The binder covered a mixed surface on its target, a metal-binding protein from Gammaproteobacteria. The site took in short helical segments, a pair of strands and several loops, one of them bearing a cysteine close to another at the start of a helix. Structures and effects on binding are here inferred by computation, and none was measured.

Target sequence: MKKHVLALGLVATFGLNGQLQADDGLKDIHVYKSPTCGCCTDWVDHLKENGFKVEVTETNNLNPIKIDAGLTPSLASCHTAFVGDYVIEGHVPANDIHRLIAEAPKAKGLSVPGMPAGSPGMEVGGRKDHYQVLMFNDSGQTKVFAEHN

Starting sequence of the 82-residue, three-helix minibinder: GEEWYYTNEYSFRNMFERMERFFEEFDSPEFHRKFREMFDEFMEEIEEVENPLEMFLIASQMLQFFEDEFYRMMKEEERRRQ

Folding the sequences together gives this model.
């Protein structure tokens, strides 16, 4: 048996054991939401259907989390999530989160401010608001990452 | 993907426009009771807050709770029609 196979086995073991044992090809995201937020729950379902393994922490005390994440009121929404070191604020489409991870830009995260109708988790009555996914930095500045509707 | 910029005015205008549409489209005794209950709770919460940024985040949170309550009422109405 070749030594190269044994070395690859050890590397694979470290890679699997370094993060999580439940690697099913899904990306991990941690969501903070109030216990009573219905549109937040629908957004979590959207993530689960689109390539994420979601951990949820329910709390009514979101404002310290948002402040610590560098969010301002203009960027705020009903839930705050984290994927790696990135902040994901509000009803961000899963495909935009996948693009963020793949491009790995120098940024604090993404925000969809408020709760635009027709965004993921806000599909009610057929109404679709135009909305932007904003990328933001540590200075509270933004730029457009994606546009929808 | 151009330059970085500040966006405070854009977000507030969009929030207020959405709230105005909710009040125009949905006006019932049940909605007013829930709004009043949430408003009273938020007014009690902000009385102890001195930081303007935190106060503004609390006001933003009140609008988000109100918008989520409207979303739930619309979802329930859609369910009853089926």
């Amino acid at each position: 048996m070749k030594k190269h196979v044994l070395a690859l086995g050890l590397v694979a073991t470290f890679g699997l054991n370094g993060q999580l044992q439940a690697d099913d090809g899904l990306k991990d995201i941690h969501v903070y939401k109030s216990p009573t937020c219905g549109c937040c729950t629908d957004w979590v379902d959207h993530l689960k259907e689109n390539g994420f393994k979601v951990e949820v922490t329910e709390t009514n005390n979101l404002n310290p989390i948002k402040i610590d994440a560098g969010l301002t009121p203009s960027l705020a929404s009903c839930h705050t999530a984290f994927v790696g070191d990135y902040v994901i604020e509000g009803h961000v489409p899963a495909n935009d989160i996948h693009r963020l991870i793949a491009e790995a830009p120098k940024a604090k995260g993404l925000s969809v401010p408020g709760m635009p109708a027709g965004s993921p988790g806000m599909e009610v009555g057929g109404r679709k608001d135009h909305y932007q996914v904003l990328m933001f930095n540590d200075s509270g500045q933004t730029k457009v990452f994606a546009e929808h509707n | 993907g151009e330059e970085w910029y500040y966006t405070n005015e854009y977000s507030f205008r969009n929030m207020f426009e959405r709230m105005e549409r909710f009040f125009e489209e949905f006006d019932s005794p049940e909605f007013h009771r829930k709004f009043r209950e949430m408003f009273d709770e938020f007014m009690e919460e902000i009385e102890e807050v001195e930081n303007p940024l935190e106060m503004f985040l609390i006001a933003s949170q009140m609008l988000q709770f109100f918008e989520d309550e409207f979303y739930r009422m619309m979802k329930e109405e859609e369910r009853r029609r089926q």

Each mutant was compared with the reference, the best design up to that point, which at first was the starting sequence.

The swap Arg18→Glu, in the binder's first helix, was predicted to weaken binding and was discarded. It reversed a charge, but neither the starting design nor the mutant could be placed reliably on the target, so no contact could be blamed.

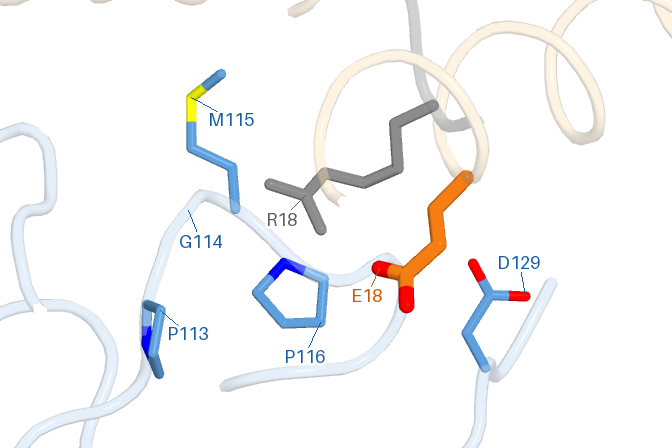
Arg18→Glu near target Met115, Pro116 and Asp129, with the old side chain in gray, the new one in orange and target residues in blue. Only one of the repeated predictions is pictured each time, with dashes for its possible hydrogen bonds; the text counts only contacts that most of the models share.

A mutant combining Leu57→Ala, Glu67→Lys and Arg72→Ile in the third helix was also predicted to bind more weakly. It shortened a hydrophobic side chain, reversed one charge and removed another. Its position on the target remained uncertain, and the swaps were dropped.

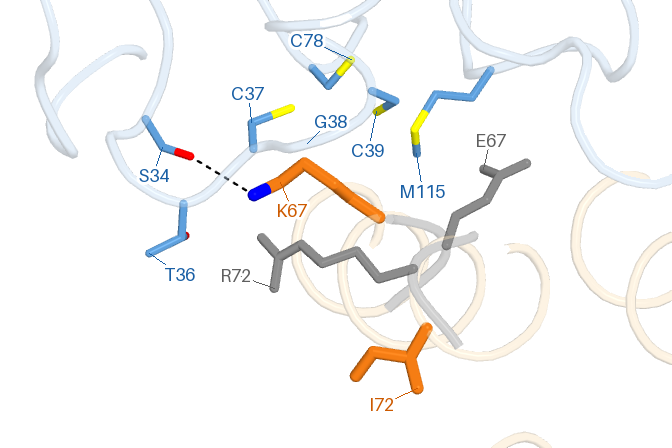
Glu67→Lys and Arg72→Ile with target Thr36, Cys37, Cys39 and Met115.

In the same helix, Glu67→Leu, Asp68→Tyr and Arg72→Gln were together predicted to be deleterious. Three charged side chains became neutral, but no dependable binding geometry emerged to explain the result, and the reference stood.

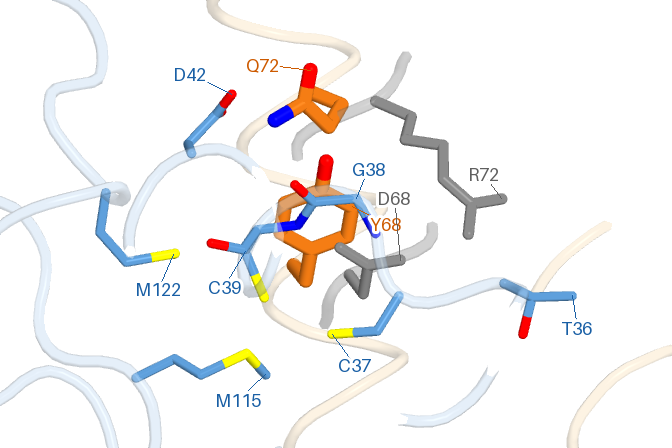
Asp68→Tyr and Arg72→Gln with target Thr36, Cys37, Gly38 and Cys39.

Leu53→Phe, early in the third helix, was predicted to be neutral and was not retained. Trading an aliphatic side chain for an aromatic one left the placement of the binder unresolved.

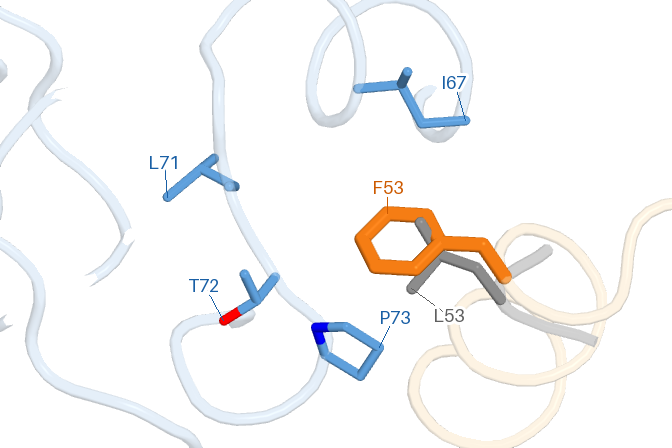
Leu53→Phe with target Ile67, Leu71, Thr72 and Pro73.

Ser11→Gln, in the loop before the first helix, was paired with Gln64→Glu and Tyr71→Phe in the third, and the set was predicted to destabilize the complex. It added a negative charge and removed two hydroxyl groups. Without a credible arrangement of the chains the cause could not be traced, and the set was rejected.

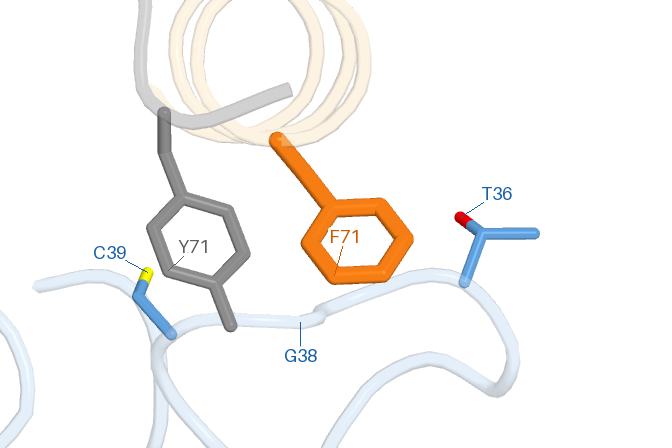
Tyr71→Phe with target Thr36, Gly38 and Cys39, the old binder laid onto the new pose.

The mutant carrying Leu57→Met, Gln64→Asn and Glu76→Arg, all in the third helix, was predicted to bind more tightly and became the reference. A well-defined interface now appeared. The binder's Met57 lay against target Asn63, Lys66, Thr72 and Pro73, an uneven patch that a flexible, unbranched side chain may fit well. Its Asn64 hydrogen-bonded to the backbone of target Ser77 and also touched Cys78 and Met115, whereas its Arg76 made no lasting contact. The first two swaps were the more obvious contributors, but none was tested alone.

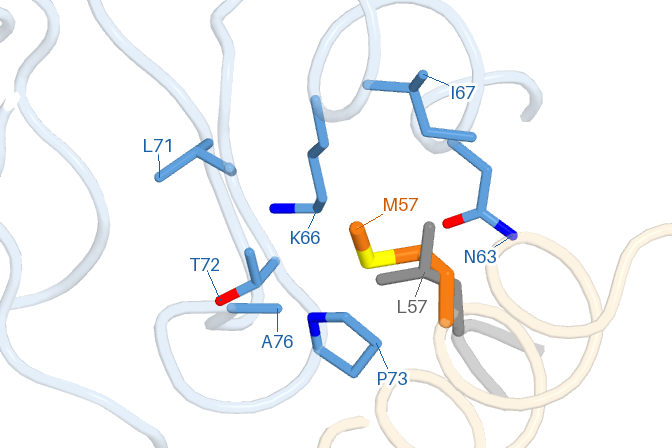
Leu57→Met with target Asn63, Lys66, Thr72 and Pro73.

Arg21→Trp in the first helix, with Met57→Val and Ser60→Tyr in the third, was predicted to be deleterious and was abandoned. In the reference, Arg21 had formed a salt bridge with target Asp129, although it lay near the like-charged Arg127. Met57 had filled the patch beside target Pro73, and Ser60 had hydrogen-bonded to that proline's backbone. The mutant no longer adopted a reliable pose. Loss of the charge pair, the shorter reach of valine or crowding by tyrosine could each have contributed.

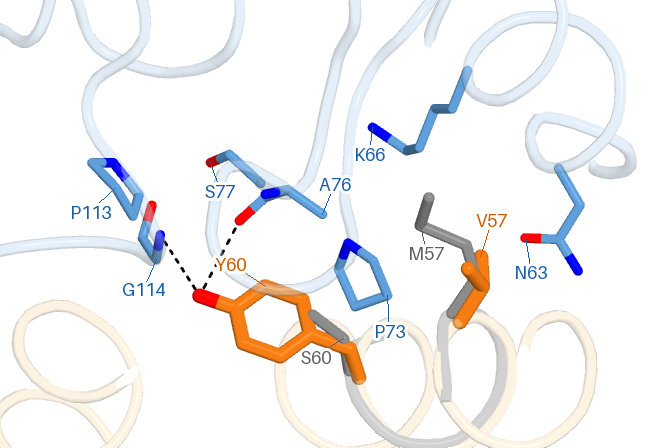
Met57→Val and Ser60→Tyr with target Asn63, Lys66, Pro73 and Ala76.

On its own, Arg72→Lys in the third helix was predicted to stabilize the complex, and it was carried forward. Both side chains hydrogen-bonded to the backbone of target Thr36 and rested against Gly38. The slimmer lysine may have fitted more comfortably while keeping the positive charge, but the contacts did not distinguish the two.

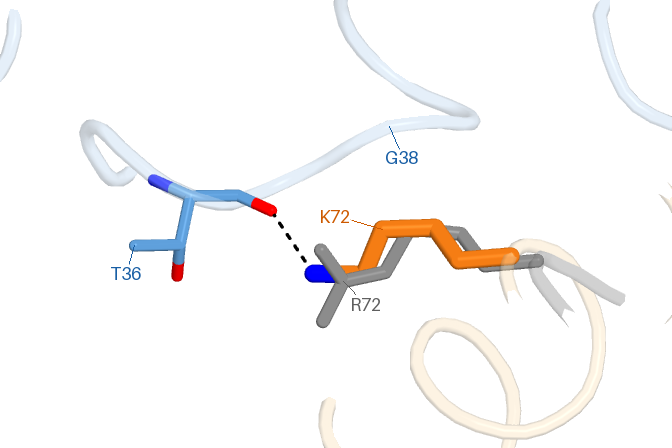
Arg72→Lys with target Thr36 and Gly38.

For Glu47→Arg, in the second helix, binding was predicted to be essentially unchanged. Neither residue engaged the target consistently, which probably explained why a charge reversal mattered so little. Glutamate was kept.

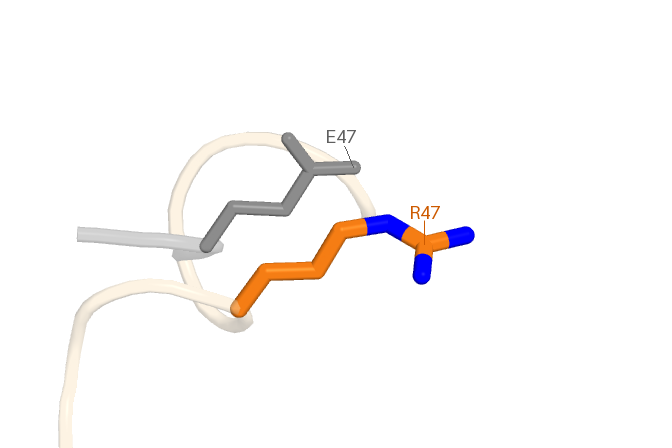
Glu47→Arg, with no target residue close enough to be drawn.

Thr7→Glu in the N-terminal loop, together with Phe56→Gln and Leu63→Val in the third helix, was predicted to be beneficial and gave the next reference. The binder's Thr7 had simply leaned on target Thr142. Glu7 kept that contact, reached Leu75, hydrogen-bonded to Ser74 and paired its backbone with that of Gly140, although the neighboring binder residue Tyr6 lost touch with that glycine. Gln56 met target Pro73 as phenylalanine had, and Val63 gave up a marginal contact with target Met115. The longer, hydrogen-bond-accepting glutamate plausibly helped to fasten the loop, but its share could not be separated from the others.

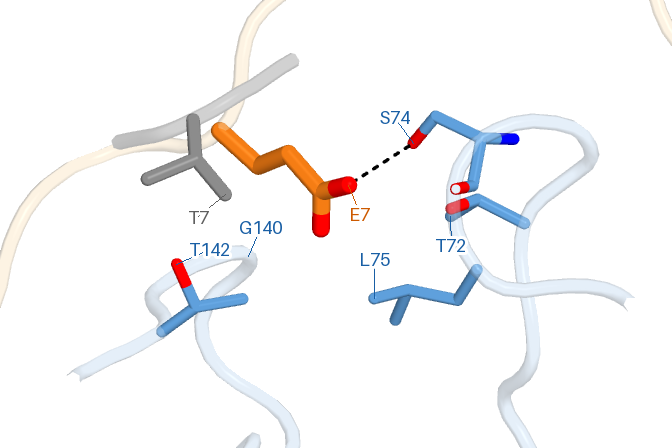
Thr7→Glu with target Ser74, Leu75, Gly140 and Thr142.

Met74→Ile, late in the third helix, was predicted to have little effect on binding and was not adopted. Methionine had lain against target Val124, which the shorter, branched isoleucine only grazed. The binder's Glu78 also lost contact with Val124, and its Asn64 lost the hydrogen bond to target Ser77. These interactions appeared to be dispensable.

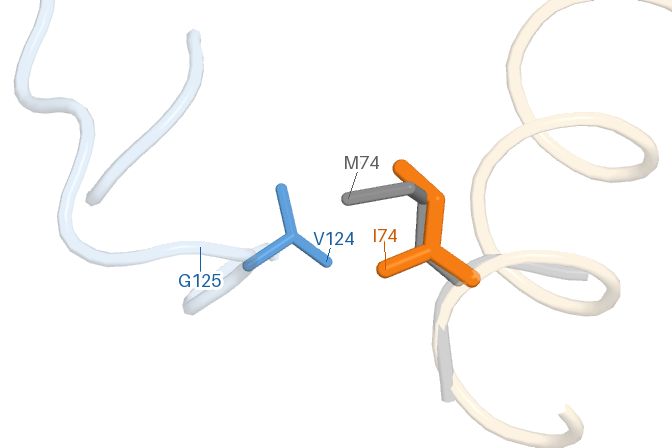
Met74→Ile with target Val124 and Gly125.

With Asp68→Glu, in the middle of the third helix, the binder was predicted to bind much more weakly, so aspartate stayed. Asp68 had nestled against target Cys37 and Cys39 and hydrogen-bonded to the backbone of Gly38 and Cys39. These residues begin a helix, where free backbone NH groups suit a carboxylate. Glu68 bonded instead to the backbone of Cys37 and Gly38 and no longer touched Cys39. The binder's Asn64 and Lys72 lost contact with target Cys78 and Gly38, respectively, while its Glu67 gained a hydrogen bond to the backbone of target Met115. As the charge was unchanged, the extra methylene group probably disturbed a closely fitted arrangement.

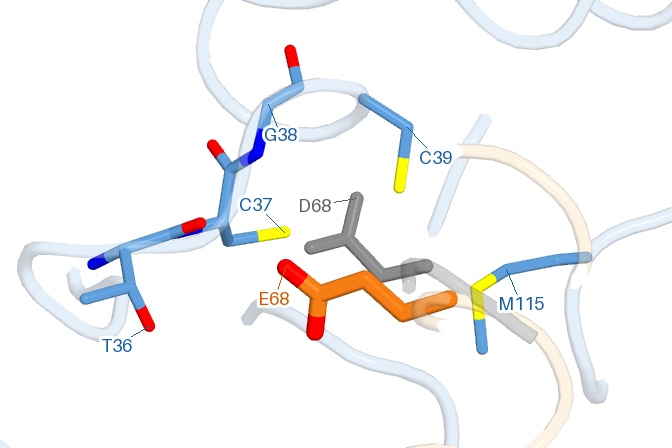
Asp68→Glu with target Cys37, Gly38, Cys39 and Met115.

Glu25→Asp, Glu45→Met and Lys72→Tyr, one swap in each helix, were predicted to destabilize the complex severely and were discarded. Glu25 had formed a salt bridge with target Arg127, Glu45 had brushed target Asn63, and Lys72 had bonded to the backbone of target Thr36. The mutant could not be positioned with confidence. Aspartate may have been too short for the salt bridge, or tyrosine too bulky beside target Gly38, but the effects were confounded.

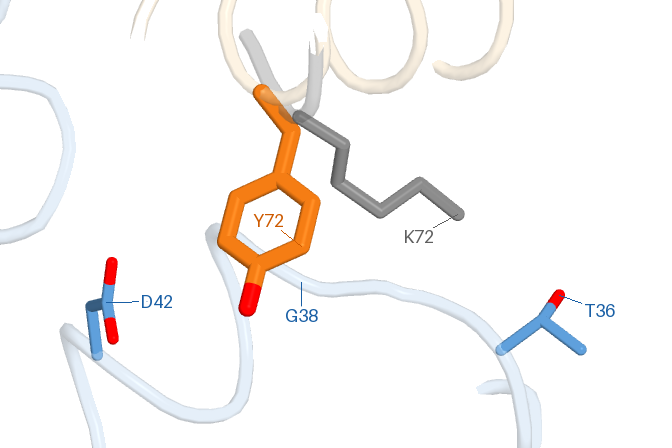
Lys72→Tyr with target Thr36, Gly38 and Asp42.

The Ser60→Thr mutant, altered in the third helix, was predicted to bind more tightly and replaced the reference. Serine had touched target Pro73 and hydrogen-bonded to its backbone, whereas threonine only skimmed Pro73 and Ala76. The binder's Asn64 also lost its hydrogen bond to target Ser77 and its contact with Cys78. The added methyl group may have shifted the helix favorably, but the contacts did not account for the gain.

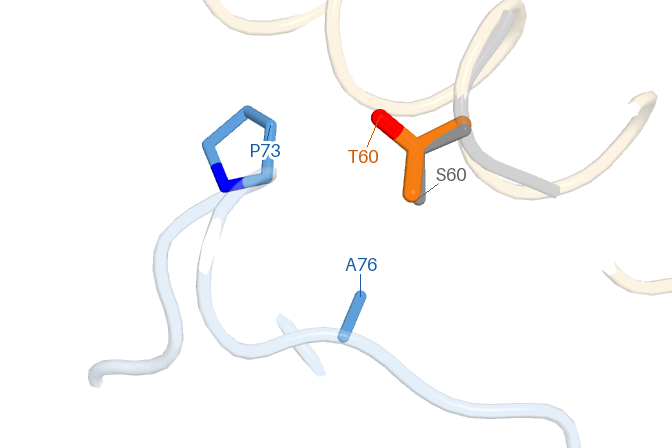
Ser60→Thr with target Pro73 and Ala76.

Asn14→Asp, in the first helix, was predicted to be neutral and was left out. It added a negative charge with little change of shape, at a position that had no persistent partner on the target before or after.

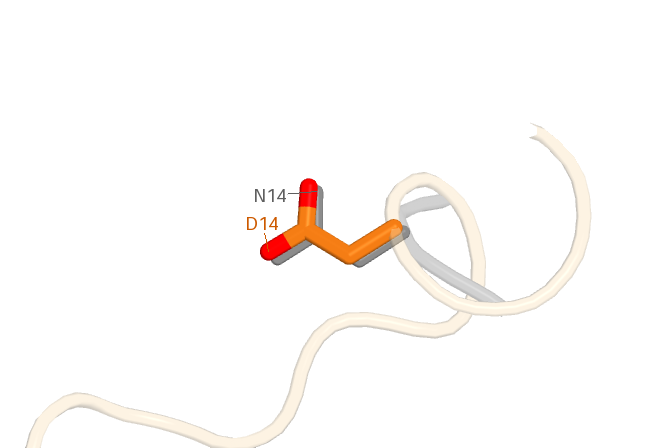
Asn14→Asp, with no target residue near enough to be shown.

Tyr71→Met, in the third helix, was predicted to leave binding about the same. Tyrosine had spanned target Gly38, Cys39, Asp42, Gly121, Met122 and Val124, hydrogen-bonding to Asp42 and to the backbone of Gly121. Methionine retained only Met122 and Val124, and the binder's Met74 lost contact with the latter. However, the binder's Lys75 formed a salt bridge with target Asp42 and its Glu67 settled against target Met122, which may have compensated. Tyrosine remained in the reference.

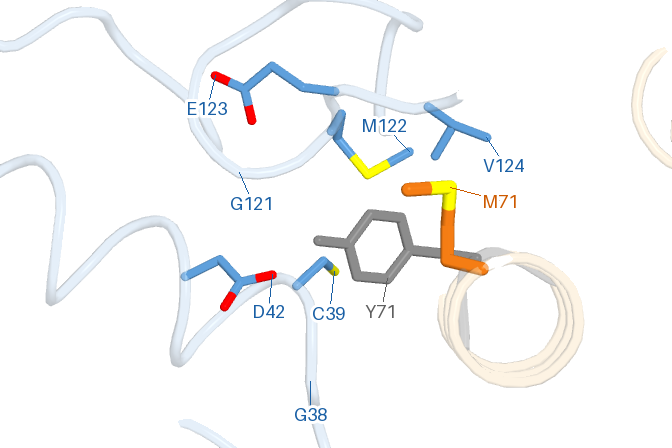
Tyr71→Met with target Asp42, Gly121, Met122 and Val124.

Glu2→Asp near the N-terminus, combined with Ile58→Val and Lys75→Phe in the third helix, was predicted to be strongly deleterious and was rejected. Binder positions 2 and 58 still just reached target Lys143 and Asn63, respectively, and Phe75 lay against target Val124 as lysine had. These contacts offered no explanation. Removing a positive charge near the target's Asp42 and Glu123 was one possible cause, though it was never isolated.

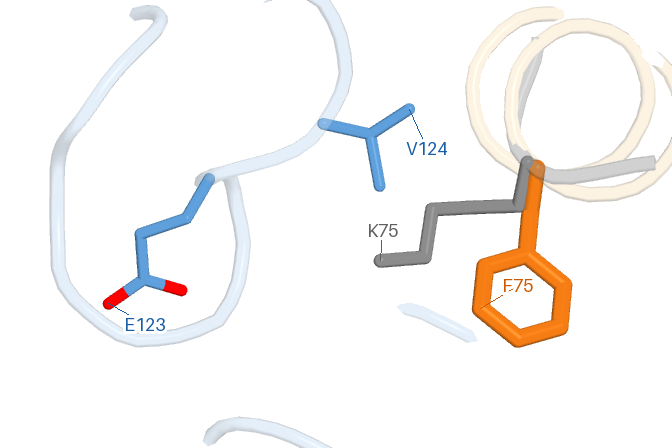
Lys75→Phe with target Glu123 and Val124.

The best design was therefore the reference established by Ser60→Thr, which also carried Thr7→Glu, Phe56→Gln, Leu57→Met, Leu63→Val, Gln64→Asn, Arg72→Lys and Glu76→Arg. It had a confidently modelled interface and was predicted to bind far more tightly than the starting design.

Final sequence: GEEWYYENEYSFRNMFERMERFFEEFDSPEFHRKFREMFDEFMEEIEEVENPLEMQMIATQMVNFFEDEFYKMMKREERRRQ

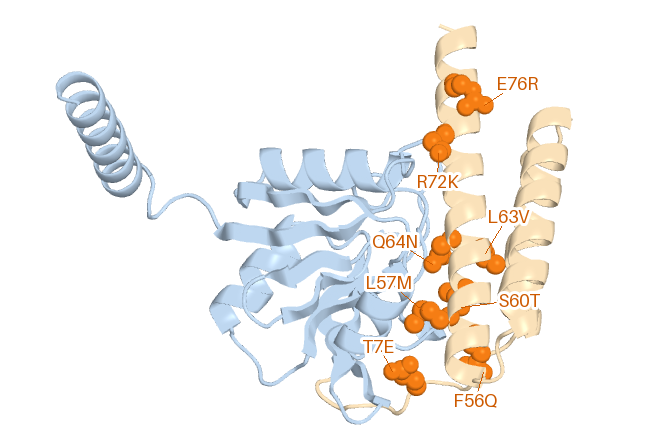
The whole final complex, with the target in pale blue, the binder in pale orange and the side chains that differ from the start as orange spheres.

Overall, the predictions favored a binder that laid its third helix across the site. The clearest preferences were for a short carboxylate, Asp68, against the backbone of target Gly38 and Cys39, for lysine over arginine at binder position 72 beside target Thr36, and for threonine over serine at position 60 near target Pro73. The favored design also had a flexible Met57 beside that proline and a small amide, Asn64, which by then bonded to the backbone of target Ala76, although both arrived with other swaps. Binder positions 71 and 74 covered target Val124 and tolerated the alternative hydrophobic side chains tried.

Outside that helix, the binder's aromatic Trp4 rested on the target strands around Phe136 and Thr142, its Tyr5 and Glu7 paired backbones with target Thr142 and Gly140, and its Glu25 supplied an acid for target Arg127. The predictions argued most directly against lengthening Asp68. More tentatively, they disfavored aromatic residues at binder positions 21, 60, 68, 72 and 75 and shorter side chains at 25 and 57, all of which appeared only in combinations predicted to weaken binding.